The target is quinol monooxygenase YgiN: MGRVVIACYAPRAGREEELHHLAREHVPRLRAEGLVTGREPIISVATDGTVVEVFEWVSEAAIAAAHESAAVRAMWDEFERVSTYVPIGSLTEAARLFSEFAPLPSVSATPPPGHE

The starting minibinder is: RRLSREERIVLREYRRLAREVERELKRDPRFDEEFPDFVRRKVRRVGNFIEYKFERAGEGGISEKEARELLRYIRKRLEEIFRLIREEREQ

In silico complex, binder last:
């Protein structure tokens, strides 16, 4: 049975863009390991800058397997360098009747214009 | 909730190894602040997984088999962390 989780990552000062990049790659990297379903994650940002990710593991066993995977642990080491895990309940939005978050900013694929 | 006997054994070993990591970090003042903090977060991640397993087990606690598996996991992960510290010291 699949397991939907909410993961919250509070960025360290100055590391917000690095965290955003890692968050976009998180589910694709887990999917490459067969650990998550085909459901697309929802990735958003709280008012305090915390990244909120909702995604679905294929099973409880997949969660345990992720903790045994060297590739997954290396990825999560990168998350730990730029952020800390916080509980969803610590966010102001979590206490509201309807929790609203901004979407994670899009990454530009176009290089910046070459001018001064 | 109260920890079972098996859960107390697991937690005691985790805490023992976590203290050894902290001692090892403090032995070498050359580490900048970022590296020890990174290591402490890796140790914390091991603790978070233990907490997850305890919560999933519920009121009866983890089984003896699960406790043995967690002990192996803890030892393996913390040994990897010790190796990381030794490698950083040698640079």
């Amino acid at each position: 049975m699949g397991r939907v989780v909410i993961a919250c990552y509070a960025p360290r000062a100055g590391r917000e863009e690095e965290l955003h990049h890692l968050a976009r790659e998180h589910v694709p990297r887990l999917r490459a390991e067969g650990l998550v379903t085909g459901r697309e994650p929802i990735i958003s940002v709280a008012t305090d800058g915390t990244v909120v990710e909702v995604f679905e593991w294929v099973s409880e066993a997949a969660i345990a397997a992720a903790h045994e995977s060297a590739a997954v642990r290396a990825m999560w080491d990168e998350f730990e360098r730029v952020s800390t895990y916080v509980p969803i309940g610590s966010l102001t939005e979590a206490a509201r009747l309807f929790s609203e978050f901004a979407p994670l900013p899009s990454v530009s694929a176009t290089p910046p214009p070459g001018h001064e | 909730r109260r920890l079972s006997r098996e859960e107390r054994i697991v937690l005691r070993e985790y805490r023992r190894l976590a203290r050894e990591v902290e001692r090892e970090l403090k032995r070498d003042p050359r580490f900048d602040e970022e590296f020890p903090d990174f290591v402490r977060r890796k140790v914390r991640r091991v603790g978070n997984f233990i907490e997850y397993k305890f919560e999933r087990a519920g009121e009866g606690g983890i089984s003896e088999k699960e406790a043995r598996e967690l002990l192996r996991y803890i030892r393996k992960r913390l040994e990897e962390i010790f190796r990381l510290i030794r490698e950083e010291r040698e640079q």

All structures and binding outcomes here are computed by a model, not measured.

What does Glu69Tyr do in the binder's third helix, when the starting design has no dependable pose from which to read contacts?

The variant comes out ahead in the prediction and becomes the template. Tyr69 rests against the target's Glu68 and hydrogen-bonds to it. Replacing a probable repulsion between acids with a hydrogen bond may help the binder settle.

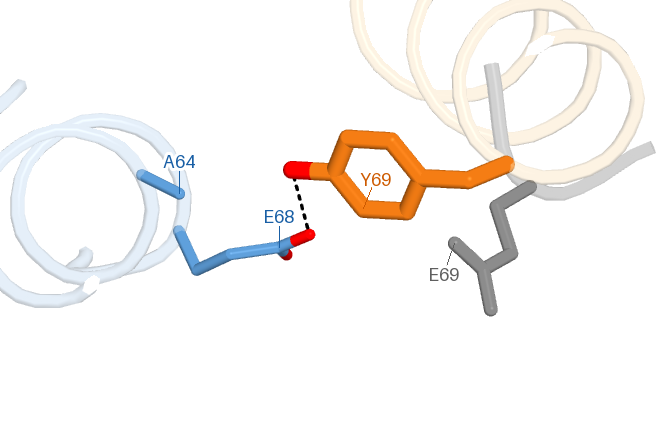
Glu69Tyr is shown beside Ala64 and Glu68, with the old side chain gray, the new one orange and target residues blue. Here and below, any dashes link polar atoms that lie close in one sampled model; the description keeps to bonds found in a majority of the models.

How does Arg45Lys fare in the second helix, where the arginine lies against the target's Trp76 and forms salt bridges with its Asp77 and Glu80?

Predicted binding is much weaker, and no reliable pose remains. Lysine keeps the charge, so the site probably needs arginine's broad, flat guanidinium group, which can span neighboring acids and lie against a ring.

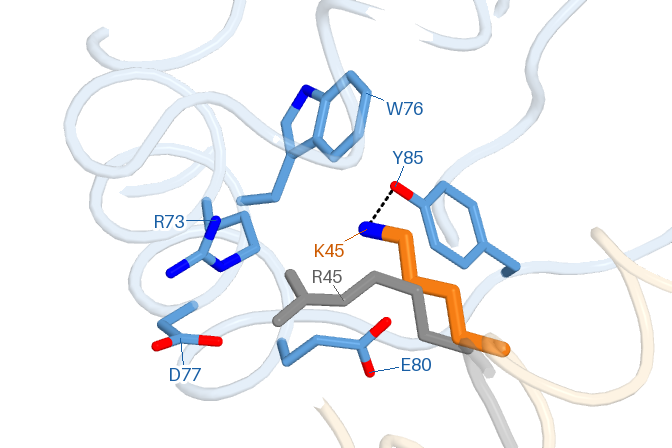
Arg45Lys is shown with the target's Arg73, Trp76, Asp77 and Glu80.

What about Lys42Arg with Phe49Lys, given that Lys42 pairs with the target's Asp77 and Phe49 touches its Ala64 and His67?

The calculation strongly disfavors the pair and cannot place the binder with confidence. Trading a packed ring for a charge looks the harsher change, but neither substitution is tested alone.

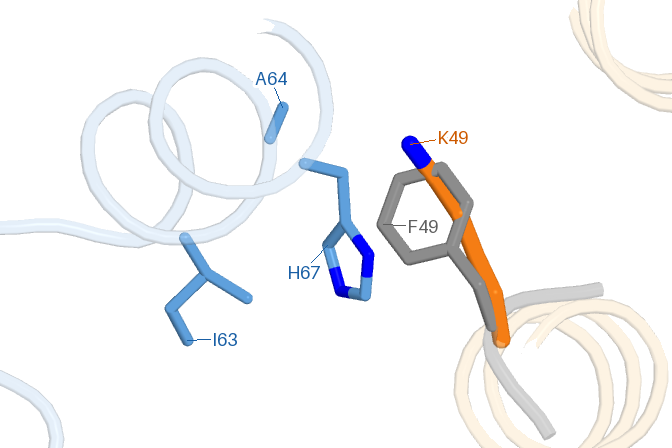
Phe49Lys is shown by the target's Ile63, Ala64 and His67.

What happens with Arg56Gln and Tyr73Phe, where Arg56 pairs with the target's Glu60 near its Arg3, and Tyr73 leans on its His67?

Predicted binding is essentially unchanged, so the template stays. Gln56 hydrogen-bonds to Glu60, and Phe73 touches His67 and Glu68. Relief from the like charge of Arg3 may offset the lost salt bridge, while position 73 keeps its ring.

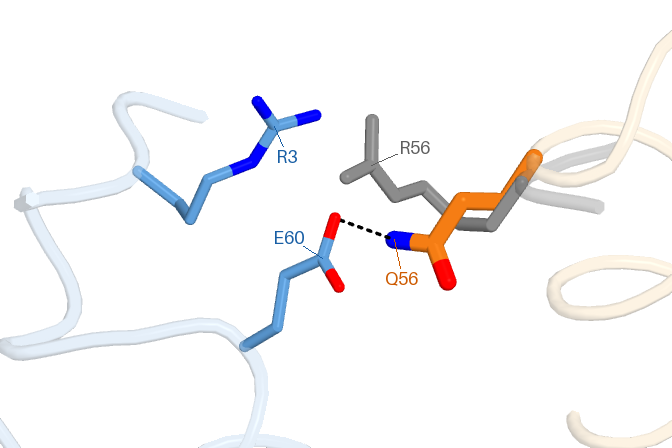
Arg56Gln is shown with the target's Arg3 and Glu60.

How does the model treat Phe49Tyr with Arg72Gly, changing the ring against the target's Ala64 and His67 and an arginine with no lasting target contact?

This variant is favored, and both substitutions enter the template. Tyr49 keeps His67 but leaves Ala64, and Gly72 stays clear of the target. Elsewhere, the binder's Tyr73 gains a hydrogen bond to the His67 backbone, while its Phe38 loses the target's Glu80. A small resettling may explain the gain, which cannot be assigned to either substitution.

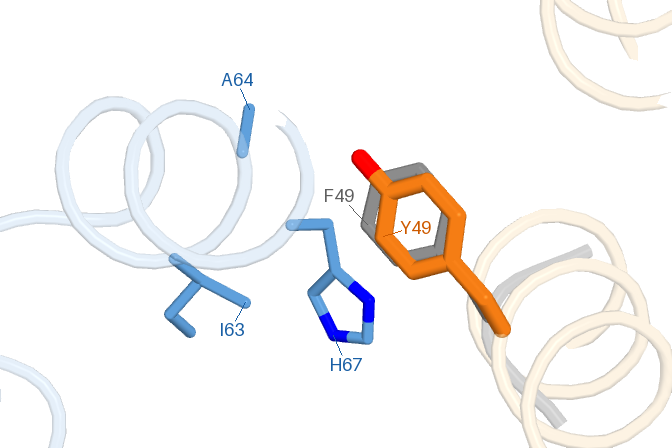
Phe49Tyr is shown near the target's Ile63, Ala64 and His67.

What follows from Phe38Tyr and Glu80Tyr, when the binder's Phe38 sits against the target's Asp77 and Arg81, and the binder's Glu80 pairs with the target's Arg73?

The pair comes out far behind in the prediction, with no trustworthy pose. Losing the salt bridge is a plausible cause, though the added hydroxyl at 38 could also fit poorly.

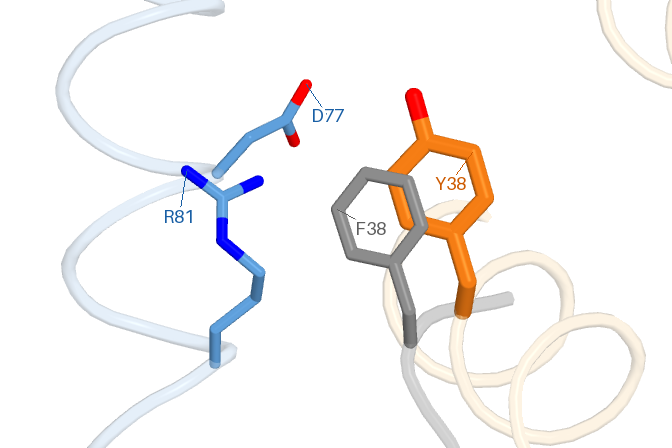
Phe38Tyr is shown beside the target's Asp77 and Arg81.

And Glu34Asp with Tyr49Leu, where Glu34 makes a salt bridge to the target's Arg81 and Tyr49 meets its His67?

Predicted binding is far weaker, and the placement becomes uncertain. Aspartate has less reach, and leucine offers histidine no flat face. Either could matter, although both variants that remove the ring at 49 lose their pose.

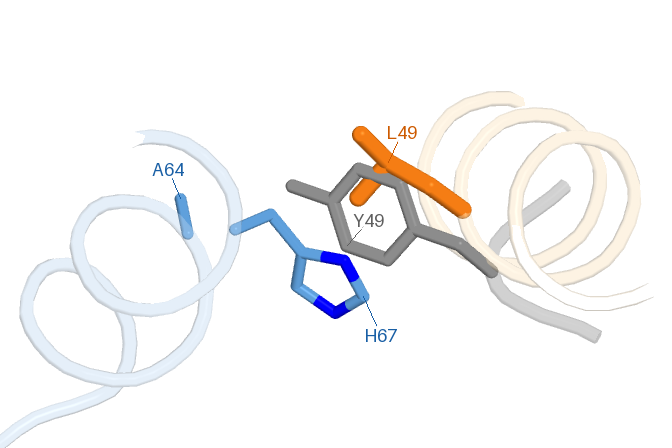
Tyr49Leu is shown with the target's Ala64 and His67.

What comes of Lys76Arg and Arg77Met in the third helix, where Lys76 has no persistent partner and Arg77 presses against the target's similarly charged Arg73?

The calculation strongly favors this variant, making it the template. Arg76 forms a salt bridge with the target's Glu68, and Met77 keeps the contact with Arg73 without the repulsion. Both plausibly help. The binder's Lys53 also gains a salt bridge to the target's Glu60, though Phe38 leaves Arg81 and Tyr73 loses its backbone hydrogen bond.

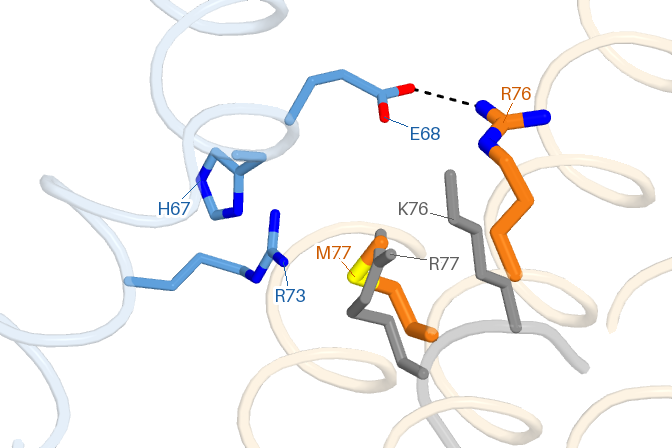
Lys76Arg and Arg77Met are shown with the target's His67, Glu68 and Arg73.

What is the effect of Leu78Phe, at a third-helix position with no regular target contact?

Predicted binding is stronger, and the substitution is carried forward. Phe78 also stays off the target, and the only new feature is that the binder's Arg45 sits near the target's Arg73, a like charge. The contacts do not explain the gain; packing within the binder might.

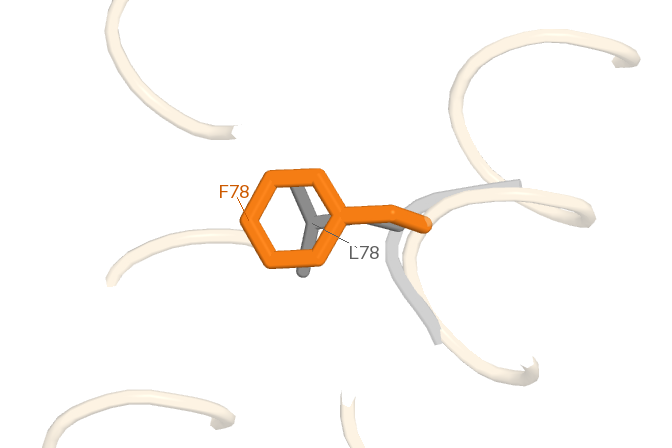
Leu78Phe is shown with no target residue near enough to draw.

How do Lys53Leu and Arg56His fare, replacing residues that each form a salt bridge with the target's Glu60?

They come out far behind in the prediction, without a dependable pose. Glutamine at 56 was tolerated in an earlier variant that kept Lys53, so the trouble may be leaving Glu60 with no good polar partner.

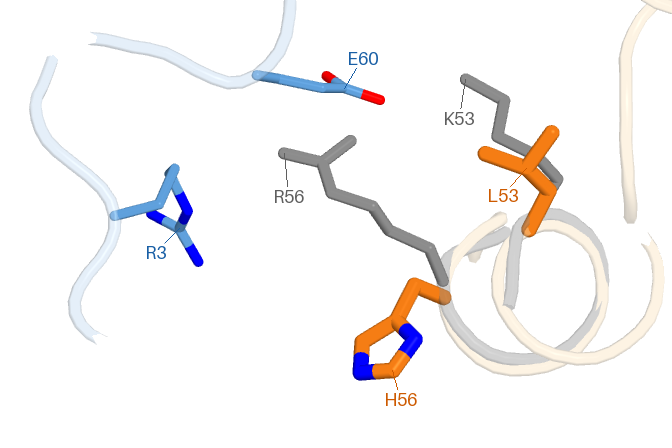
Arg56His and Lys53Leu are overlaid on the template's pose, near the target's Arg3 and Glu60.

What does Arg45Tyr do, now that the arginine hydrogen-bonds to the backbone of the target's Arg73 as well as engaging its Trp76, Asp77 and Glu80?

It is heavily disfavored by the calculation. The binder adopts a different pose, with Tyr45 against the target's Glu80 and Tyr85. A flat side chain without the charge apparently cannot hold this site.

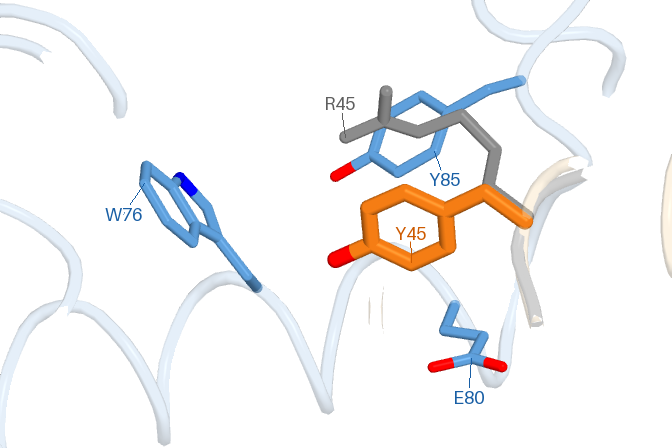
Arg45Tyr is shown by the target's Trp76, Glu80 and Tyr85, with the old binder overlaid on the new pose.

And Arg45Gln, which puts a neutral amide in that same network?

Predicted binding is again much weaker. The binder docks differently, with Gln45 touching only the target's Tyr85. Together with lysine and tyrosine, this suggests that the site needs arginine's charge and shape at once.

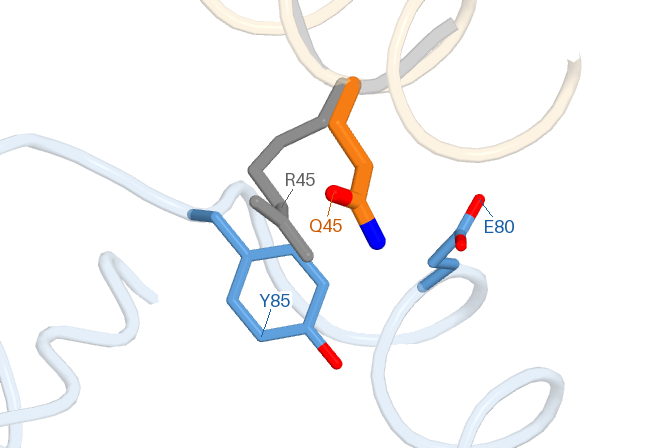
Arg45Gln is shown by the target's Glu80 and Tyr85, with the old binder overlaid on the new pose.

What about Arg41Ile with Asn48Trp, where Arg41 lies along the target's Glu80 and Arg81 near its Arg12, and Asn48 just grazes its Tyr85?

The variant falls far behind in the prediction. Ile41 touches the target's Glu80, Thr84 and Tyr85, and Trp48 reaches its His67. The binder's Glu34 gains a salt bridge to Arg15 and its Phe38 adds packing, but Lys53 loses the target's Glu60. The new bulk may disturb the fit, despite the added contacts.

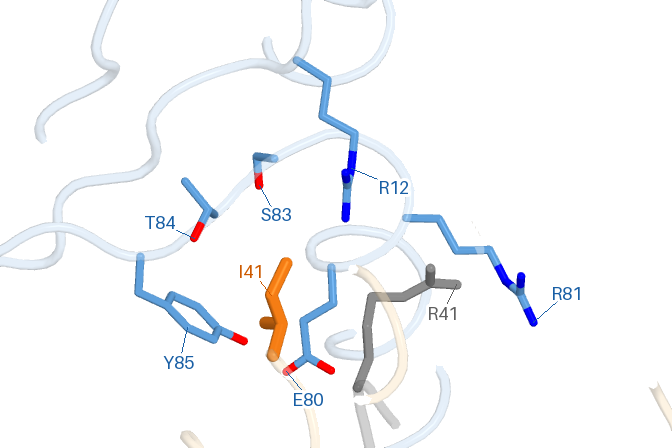
Arg41Ile is shown among the target's Arg12, Glu80, Arg81, Thr84 and Tyr85.

What happens when Tyr73Asn and Arg76Leu replace the ring against the target's His67 and the salt bridge to its Glu68?

The calculation strongly disfavors the combination and finds no convincing pose. The third helix probably loses much of its hold on these adjacent residues, though each substitution's share is unknown.

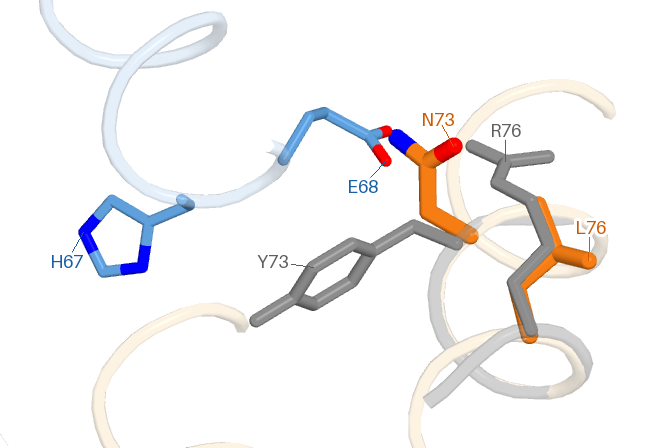
Tyr73Asn and Arg76Leu are overlaid on the template's pose, beside the target's His67 and Glu68.

How does Tyr52Ile fare, where the second-helix tyrosine rests on the target's Ile63?

Predicted binding is far weaker, and the pose is no longer well defined. Being hydrophobic seems insufficient here: the shorter, branched isoleucine probably cannot cover Ile63 as the ring does.

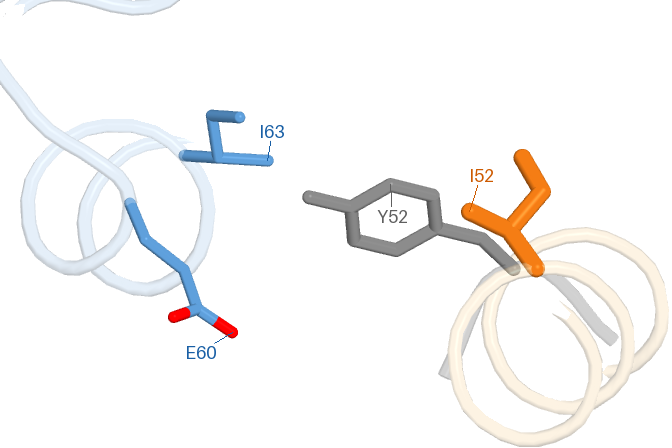
Tyr52Ile is overlaid on the template's pose, near the target's Glu60 and Ile63.

What do Tyr69Glu and Arg76Ser do, replacing the hydrogen bond and the salt bridge to the target's Glu68?

This pair comes out far behind in the prediction and has no reliable placement. Glu68 loses both partners and probably faces an acid again, as in the starting design.

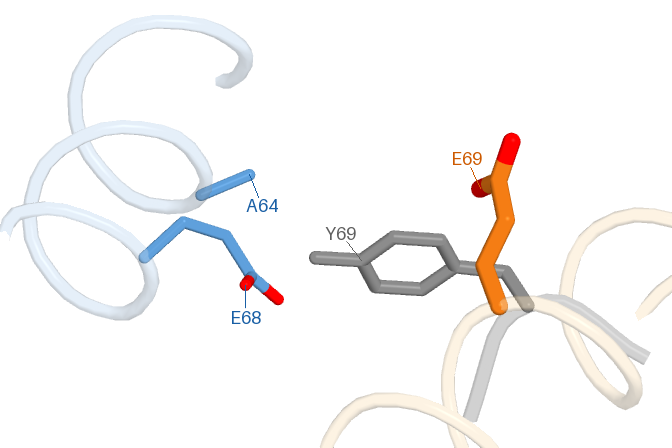
Tyr69Glu is shown with the target's Ala64 and Glu68.

How about Arg41Asn with Arg76Asp, changing the arginine along the target's Glu80 and Arg81 and the one paired with its Glu68?

The variant is strongly disfavored by the calculation. The pose shifts: Asn41 hydrogen-bonds to the target's backbone at Glu80 and Ser83, while Asp76 has no stable contact. The binder's Glu34 and Asp37 gain salt bridges to the target's Arg15 and Arg12, but those to its Glu60 from Lys53 and to its Arg73 disappear. Reversing the charge near Glu68 may help drive this movement.

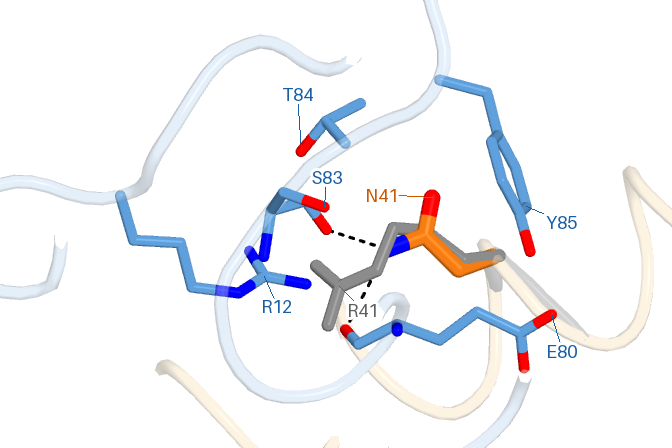
Arg41Asn is shown by the target's Arg12, Glu80 and Ser83, with the old binder overlaid on the new pose.

What results from Arg45Gln with Arg56Asn, replacing the arginine at the target's Trp76, Asp77 and Glu80 and the one at its Glu60?

Predicted binding is much weaker. In a different pose, Gln45 touches the target's Tyr85 and Asn56 has no lasting partner. Arg45Gln alone behaves similarly, so this says little about position 56.

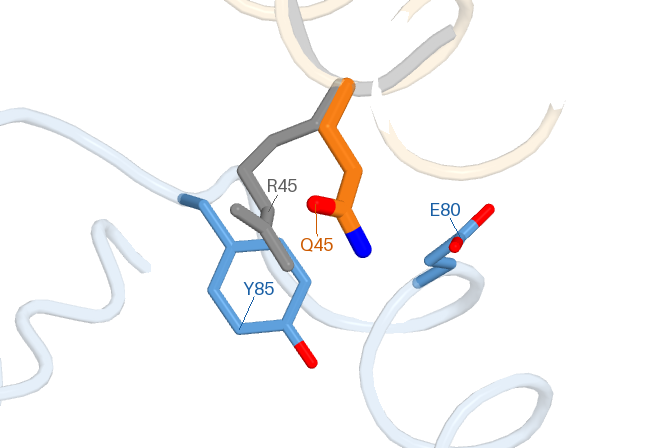
Arg45Gln is shown near the target's Glu80 and Tyr85, with the old binder overlaid on the new pose.

The best design overall carries Phe49Tyr, Glu69Tyr, Arg72Gly, Lys76Arg, Arg77Met and Leu78Phe, with a confidently modelled interface and far stronger predicted binding than the start: RRLSREERIVLREYRRLAREVERELKRDPRFDEEFPDFVRRKVRRVGNYIEYKFERAGEGGISEKEARYLLGYIRRMFEEIFRLIREEREQ

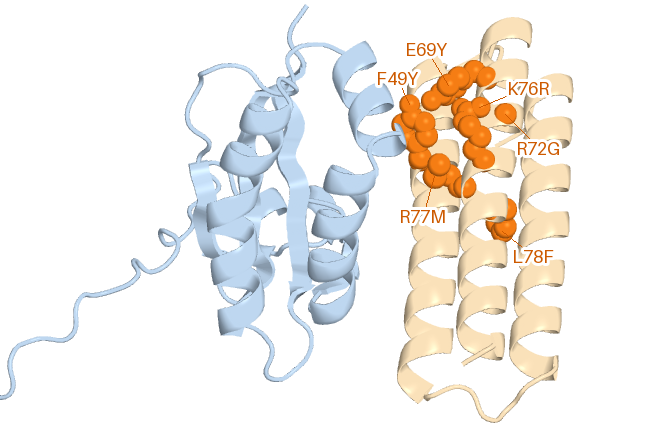
The final complex shows the target in pale blue, the binder in pale orange and side chains changed from the start as orange spheres.

The predictions favor a binder that meets this target's acidic, helical surface with long basic side chains and aromatic rings. The clearest preferences are for the binder's Arg45, at the target's Trp76, Asp77 and Glu80; Tyr52, over its Ile63; and Tyr69, at its Glu68.

Paired substitutions give less certain support for aromatic rings at binder positions 49 and 73 against the target's His67, Arg76 facing its Glu68, and Lys53 with Arg56 or perhaps glutamine facing its Glu60. The target's Arg73 appears to suit the binder's neutral Met77 and acidic Glu80. The binder's Phe38, Arg41 and Lys42 complete the interface around the target's Asp77 to Arg81, and Phe78 is favored despite lying away from it.

The calculations argue against replacing Arg45, even with lysine, exchanging the interface rings for non-aromatic side chains, placing acids opposite the target's Glu68, or leaving its Glu60 without a polar partner.